Sequence changes in a nanobody against beta-soluble NSF attachment protein-like

The target is beta-soluble NSF attachment protein-like, from Euteleostomi.

Target sequence, possibly a single domain: EDACEIYARAANMFKMAKNWSAAGNAFCQAARLHMQLQNKLDSATSFVDAGNAFKKADPQEAINCLNQAIDIYTDMVSLQPRSGAGMSPQP

Starting nanobody, numbered sequentially along the chain: QVQLVESGGGLVQAGGSLRLSCAASGRTFSINAMGWFRQAPGKEREIVGAIKWVTGRTYYADSVRGRVTISRDYAQNTVYLQMNSLKPEDTAVYYCAATNRLIELGKASAGDFAYWGQGTQVTVSS

Structure prediction before any mutation:
């Protein structure tokens, strides 16, 4: 069973039990796993879900999580050297 | 809620290389950035460089640009400082630092970082 799916299921169970901090923590763990797997969009989405879960229970942690998502989105729209094809590293 | 432990310091000859490590533990998923700072005797603590934790983007101070590389092992919660072409002027206690706050790497200072390691001594001899 995918570890990312396990954390997402746990997060949703915590949401249904109204344990917002545990839900937020579970979404953050999913976000870390997605980033380790290089799934940047899924990672950013998980950080947004964590931020939404923390929103009323821990507003500062919600901001921290949303800032992580912002960093990921900002990195994705920034031009990085194209891998190999159109923009070689200068020797 | 974040604990930082530096390692890898020591004595090295000028022109040599040294790699420092900093292991983070505790509530590490909310770290926005980690940084390396140094403090020579009688001087103020200064930034060496910093890295955005999730994205891996880096910043280096002008005094070390081209001679150091910061990298991280995201899965192991560890950040590294690779120092090459070391000079006696690089002699200092080196500190690892972390922050949960959103920061702009090029404007980061010691006041932006909430969590600090104990420091590791680097001595560069002639």
């Amino acid at each position: 069973e995918d570890a990312c799916e396990i954390y997402a299921r746990a997060a949703n169970m915590f949401k249904m039990a109204k344990n917002w901090s545990a839900a937020g923590n579970a979404f953050c763990q999913a976000a870390r796993l997605h980033m380790q797997l290089q799934n940047k969009l899924d990672s950013a989405t998980s950080f947004v879900d964590a931020g939404n879960a923390f929103k009323k229970a821990d507003p500062q942690e919600a901001i921290n999580c949303l800032n992580q998502a912002i960093d990921i989105y900002t990195d994705m729209v920034s031009l990085q050297p194209r891998s190999g094809a159109g923009m070689s590293p200068q020797p | 809620q974040v604990q930082l432990v530096e390692s890898g310091g020591g004595l090295v000859q000028a022109g040599g290389s040294l790699r420092l490590s900093c292991a983070a533990s505790g509530r590490t998923f909310s770290i926005n950035a980690m940084g390396w700072f140094r403090q020579a005797p009688g001087k103020e603590r200064e930034i060496v460089g910093a890295i955005k934790w999730v994205t891996g983007r880096t910043y280096y101070a002008d005094s070390v640009r081209g001679r150091v590389t910061i990298s991280r092992d995201y899965a192991q919660n560890t950040v590294y400082l690779q120092m090459n072409s070391l000079k006696p002027e690089d002699t200092a206690v080196y500190y690892c630092a972390a922050t949960n706050r959103l920061i702009e790497l090029g404007k980061a200072s010691a006041g932006d970082f909430a969590y600090w390691g104990q420091g590791t001594q680097v001595t560069v001899s002639s």

Nothing here is measured: every structure and every effect on binding is a computed prediction.

Does the F29T mutant bind more or less avidly than the template, our best design so far? Prediction: about equally avidly. In the binder's CDR1, Phe29 rests against the target's Cys28 and makes a backbone hydrogen bond to its Gln68. The smaller threonine gives up both and leans on target Arg32 instead, apparently an even trade. The starting design remains the template.

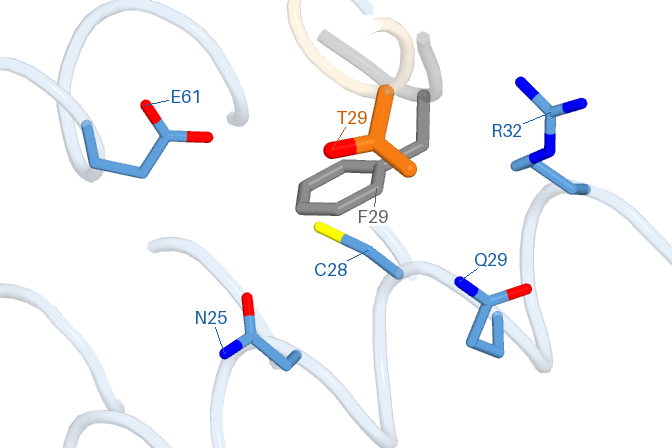
F29T near target Cys28 and Arg32, with the old side chain in gray, the new one in orange and target residues in blue, as in all the close-ups. Each close-up shows one of several predicted models, with close polar atoms joined by dashes; only those that persist from model to model count as bonds in the text.

Suppose S30G and L102I are introduced together. What happens to binding? Prediction: it probably weakens. In the template, Ser30 of CDR1 makes a backbone hydrogen bond to target Gln68, while Leu102 of CDR3 lies against target Asn67. The mutant cannot be placed reliably on the target, so there are no new contacts to read. Glycine may loosen its loop and isoleucine may fit poorly, but the effects cannot be separated, and both are dropped.

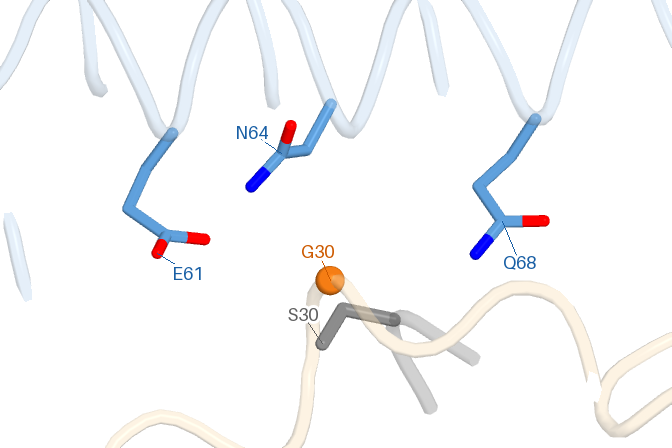
S30G, with target Glu61, Asn64 and Gln68.

Before T55K and L102F go on an order sheet, does the pair hurt binding? Prediction: yes, binding suffers badly. The binder's Thr55, in CDR2, nestles against target Asp71 and Asp75, and Leu102 meets target Asn67. Lysine might seem a natural partner for aspartates, but it is much longer than threonine, just as phenylalanine is bulkier than leucine. No dependable binding arrangement emerges, either mutation could be responsible, and the template stands.

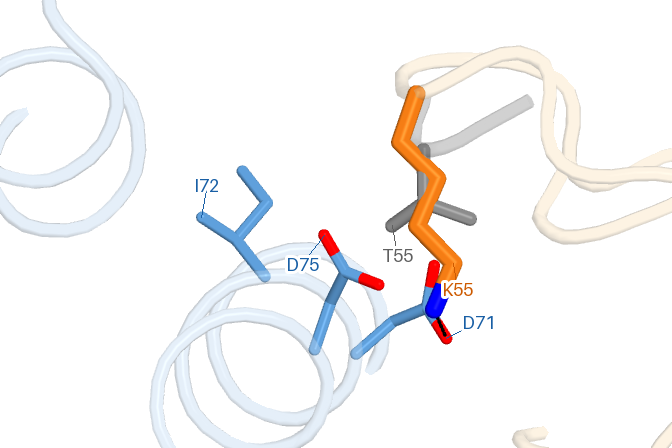
T55K, with target Asp71, Ile72 and Asp75.

If the K52R mutant is made, does it lose grip on the target? Prediction: yes, its grip loosens. Lys52 in the binder's CDR2 presses against target Asp71 and forms a salt bridge with it. Arginine keeps the positive charge yet only grazes that aspartate. Its broad, flat guanidinium group probably cannot settle where lysine's compact tip does, so lysine stays.

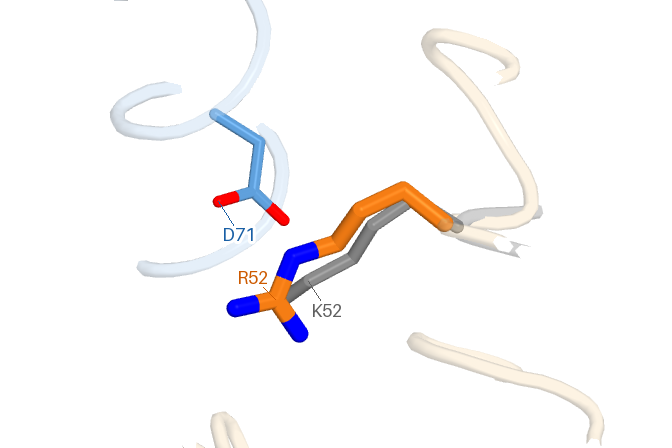
K52R, with target Asp71.

Does combining N32Y and V54Q compromise recognition of the target? Prediction: no, recognition improves. In CDR1, Tyr32 keeps the hydrogen bond that Asn32 makes to target Asp71 and adds packing against that residue. In CDR2, Val54 touches target Met35 and Ile72, whereas the longer Gln54 leaves Met35, keeps Ile72 and reaches Phe47 and Gln68.

Elsewhere, binder Asn100 gains a backbone hydrogen bond to target Asn64, and binder Ser30 loses its bond to target Gln68. The larger side chains plausibly cover the helical surface better, though neither can take the credit alone. This double mutant becomes the template.

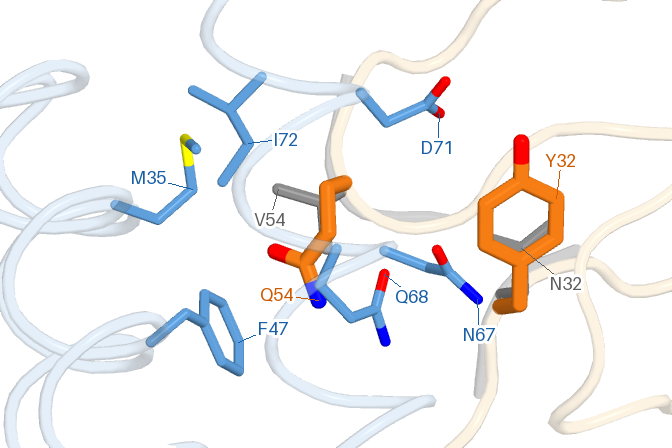
V54Q and N32Y, with target Met35, Phe47, Gln68, Asp71 and Ile72.

What's the binding verdict on Q54H? Prediction: unfavorable, with weaker binding. The binder's Gln54 fits against target Phe47, Gln68 and Ile72, but histidine holds on to Phe47 alone. A rigid ring seems less able than a flexible glutamine to follow this partly greasy, partly polar surface. Gln54 is retained.

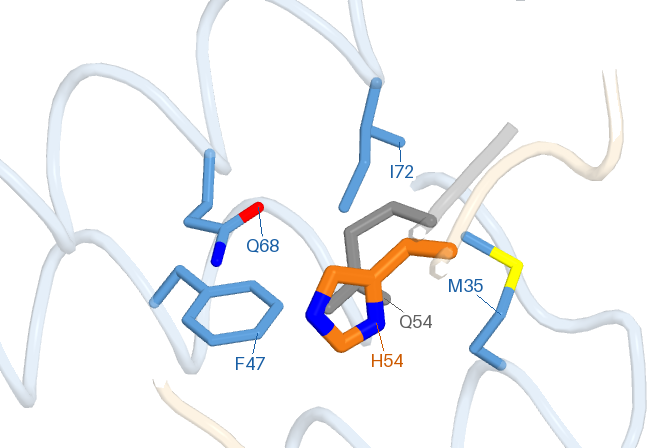
Q54H, with target Phe47, Gln68 and Ile72.

Does the R101Y mutant bind more or less avidly than the template? Prediction: about equally avidly. Arg101 in the binder's CDR3 has no lasting contact with the target, and tyrosine merely brushes target Gln60. The nanobody shifts, and its Gln54 gains a hydrogen bond to target Gln68, without a clear net benefit. Position 101 appears peripheral, and the template is unchanged.

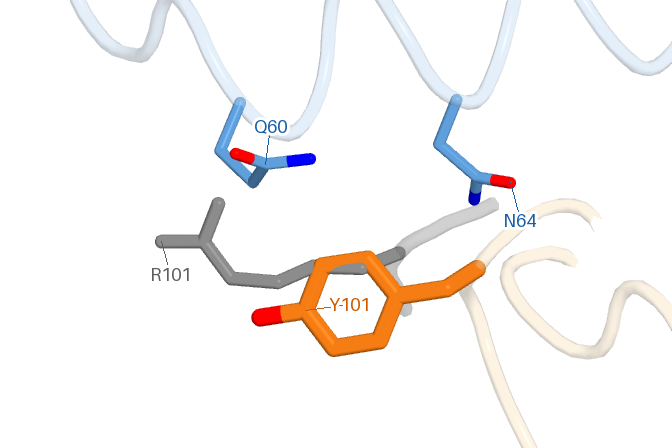
R101Y, with target Gln60 and Asn64.

Suppose Q54H is paired with R101G. What happens to binding? Prediction: it probably weakens. The binder's His54 touches target Phe47 and Gln68 but again misses Ile72, while Gly101, like the arginine it replaces, makes no stable contact. In CDR1, Phe29 picks up target Asn25 and Tyr32 picks up target Gln68, but Ile31 loses its backbone hydrogen bond to Gln68. Histidine is the likelier culprit, since it is also unfavorable alone. Neither mutation is kept.

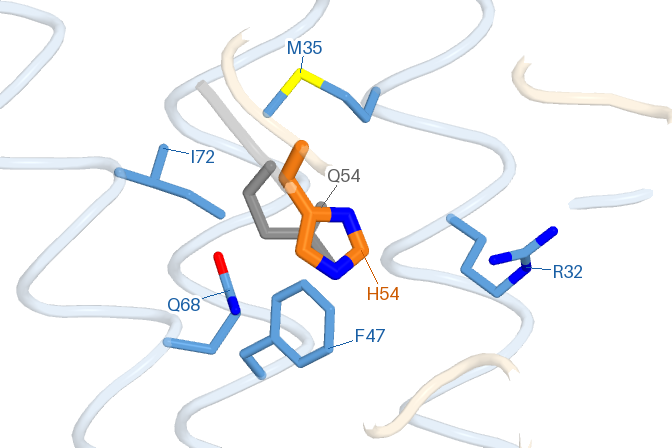
Q54H, with target Phe47, Gln68 and Ile72.

Before I31S goes on an order sheet, does it hurt binding? Prediction: yes, binding suffers. Ile31 in CDR1 hydrogen-bonds to target Gln68 through its backbone, whereas serine makes only glancing contact. Serine has the same backbone atoms, so the isoleucine side chain may help hold the loop in shape. A new bond from binder Gln54 to target Gln68 does not make up the difference, and Ile31 stays.

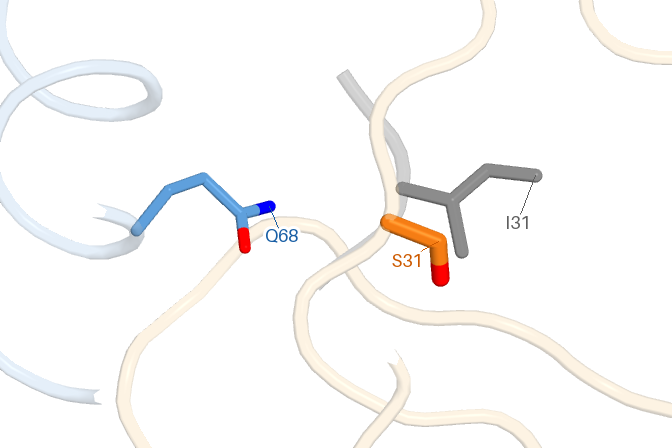
I31S, with target Gln68.

If F29T is made in the current template, does the binder lose grip? Prediction: no, its grip tightens. This time Thr29 preserves phenylalanine's packing on target Cys28 and its backbone hydrogen bond to target Gln68, and it also touches target Arg32. The nanobody repositions: its Arg27 gains a salt bridge to target Asp58 and packing on Glu61, and its Ser30 hydrogen-bonds to Glu61. Binder Asn100 lets go of target Asn64.

The smaller side chain may let CDR1 seat more closely. The same mutation is neutral in the starting design, so its value seems to depend on having Tyr32, Gln54 or both. This mutant is the new template.

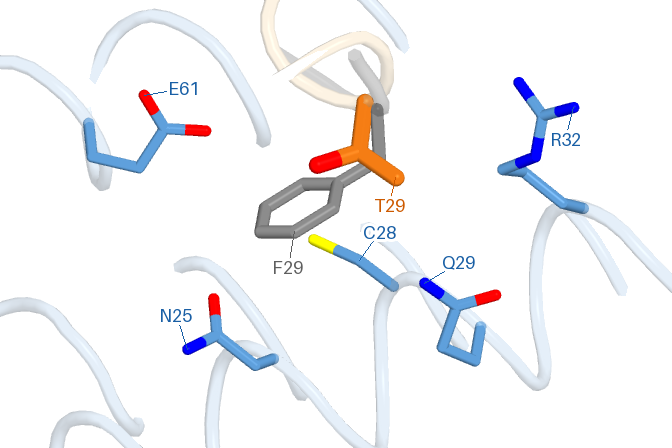
F29T, with target Asn25, Cys28, Arg32 and Glu61.

Does L102I on its own compromise recognition? Prediction: yes, severely. Isoleucine in the binder's CDR3 sits against target Asn67 just as leucine does, so that contact does not explain the drop. The losses appear in CDR1, where Ser30 gives up its hydrogen bond to target Glu61 and Tyr32 its packing on target Asn67. Isoleucine branches at the beta carbon, next to the backbone, which may disturb how the loops sit together. The mutation is discarded.

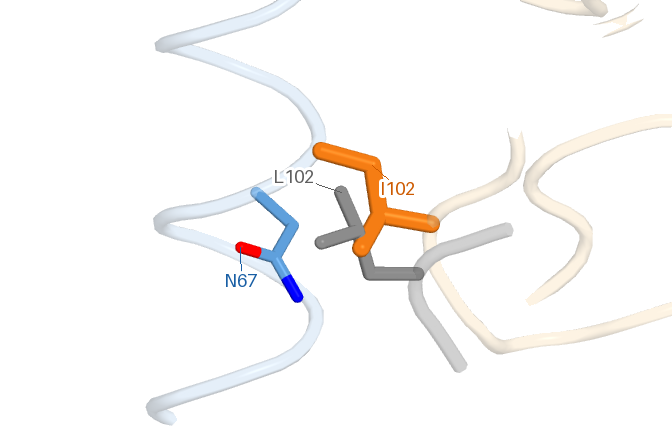
L102I, with target Asn67.

What's the binding verdict on T55S? Prediction: unfavorable, with weaker binding. The binder's Thr55 packs against target Asp71 and Asp75. Serine keeps the Asp75 contact and hydrogen-bonds to Asp71 through both side chain and backbone. As the nanobody moves, its Gln54 also engages target Asp71 and its Ser30 bonds to target Gln68.

However, binder Arg27 loses its salt bridge to target Asp58, and Ser30 loses its bonds to target Glu61 and Asn64. Threonine's methyl group may help maintain an orientation that suits both loops. Thr55 remains.

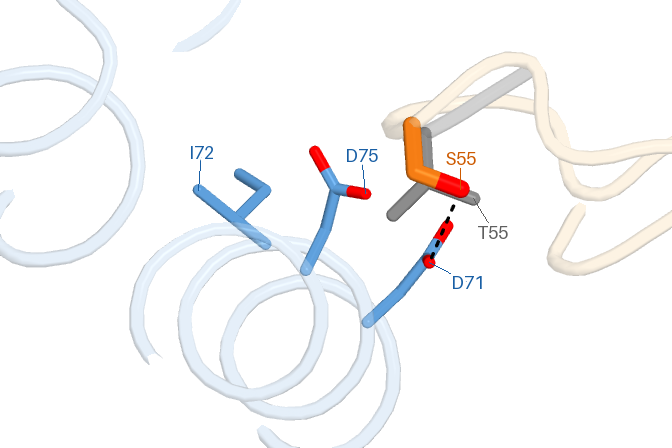
T55S, with target Asp71, Ile72 and Asp75.

Does the L102F mutant bind more or less avidly than the template? Prediction: more avidly. The contacts do not explain this, since the binder's Phe102 only skims target Asn67, which leucine packs against. Phenylalanine, like leucine, is unbranched at the beta carbon, and its ring may support a useful CDR3 shape. It joins the template. The result also casts suspicion on lysine in the earlier T55K and L102F pair, although the background differs.

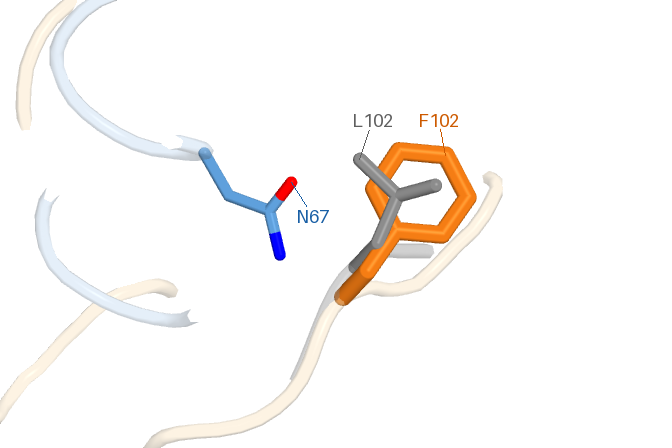
L102F, with target Asn67.

Suppose R27K and Y32N are introduced together. What happens to binding? Prediction: probably little change at all. The binder's Arg27 hydrogen-bonds to target Asn25, forms a salt bridge with Asp58 and lies against Glu61, while lysine makes just a salt bridge to Glu61. Binder Asn32 keeps the hydrogen bond to target Asp71 but lacks tyrosine's packing on Asn67, Gln68 and Asp71.

The binder shifts, its Thr29 releasing target Cys28 and Gln68 and its Ser30 swapping target Asn64 for Gln68, while Phe102 settles onto target Asn67. The rearrangement may offset the losses, suggesting that CDR1 has more than one workable fit. The template keeps Arg27 and Tyr32.

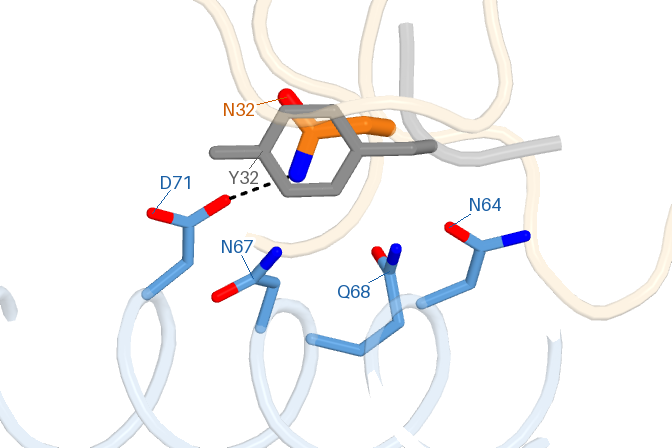
Y32N, with target Asn67, Gln68 and Asp71.

Before F102T goes on an order sheet, does it hurt binding? Prediction: yes, binding suffers badly. Threonine both packs against and hydrogen-bonds to target Asn67, which phenylalanine hardly reaches. Yet binder Arg27 loses its salt bridge to target Asp58, Thr29 comes off target Cys28, and Ser30 loses its bond to target Glu61. Threonine is beta-branched like isoleucine, reinforcing the inference that shape here matters more than direct contact. Phe102 stays.

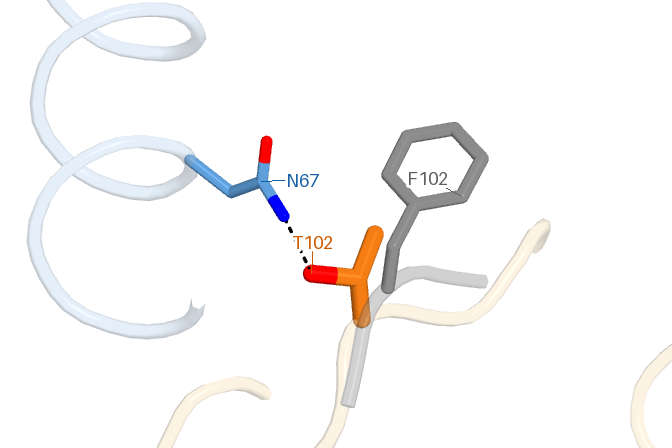
F102T, with target Asn67.

If Y32S and T55Y are made together, does the binder lose grip? Prediction: yes, its grip loosens greatly. The template's Tyr32 covers target Asn67, Gln68 and Asp71 and hydrogen-bonds to the last, while its Thr55 sits against target Asp71 and Asp75. The mutant has no trustworthy modelled position. Serine may be too short to reach and tyrosine too large to fit, but the blame cannot be divided, and neither is adopted.

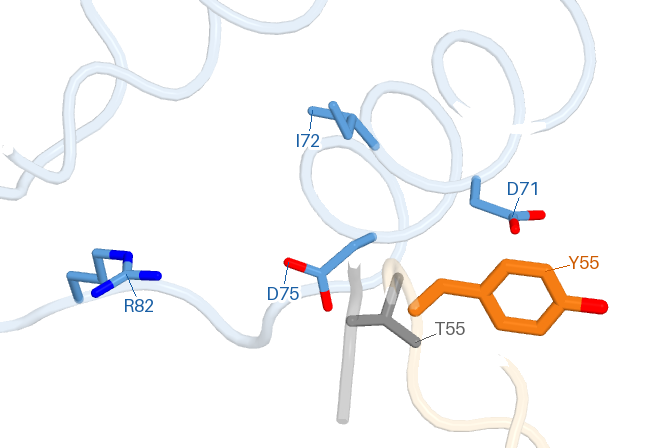
T55Y, with target Asp71, Ile72 and Asp75.

The best design overall carries F29T, N32Y, V54Q and L102F. It is predicted to bind far better than the starting nanobody, and its interface is modelled with confidence.

Final sequence: QVQLVESGGGLVQAGGSLRLSCAASGRTTSIYAMGWFRQAPGKEREIVGAIKWQTGRTYYADSVRGRVTISRDYAQNTVYLQMNSLKPEDTAVYYCAATNRFIELGKASAGDFAYWGQGTQVTVSS

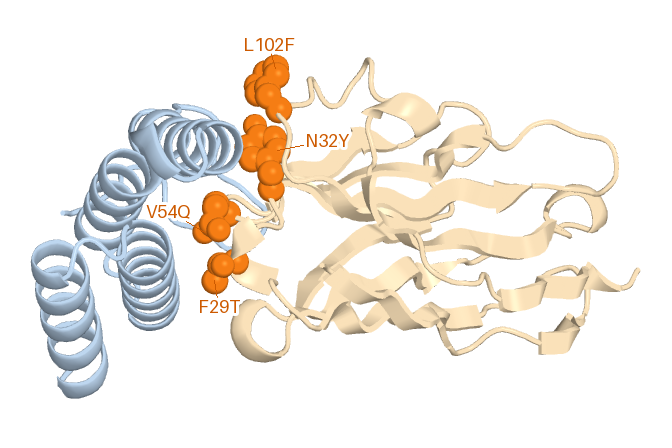
The whole final complex, with the target in pale blue, the binder in pale orange and the side chains that differ from the start as orange spheres.

For this target, the predictions favor a binder that meets its acidic residues with well-placed positive charges: Arg27 at target Asp58, Lys52 at target Asp71 and Arg57 at target Asp75. In CDR1 they favor a compact Thr29 against target Cys28, Ser30 bonding to target Glu61 and Asn64, isoleucine at 31, and a hydrogen-bonding partner for target Asp71 at 32. Tyrosine fills that role, though asparagine does about as well alongside Lys27.

In CDR2 they favor a flexible Gln54 across target Phe47, Gln68 and Ile72, with threonine at 55. The binder's framework Tyr74 lies on target Arg32, Met35 and Gln36, and its Asn77 bonds to Arg32, though neither is varied here. In CDR3, phenylalanine is preferred at 102 despite scant direct contact.

The predictions argue against serine at binder positions 31 and 55, arginine at 52, histidine at 54 and, most strongly, beta-branched isoleucine or threonine at 102. Large residues at 55 are suspect too, though seen only in double mutants. A new local hydrogen bond is not expected to help if it costs CDR1 its hold around target Asp58 and Glu61.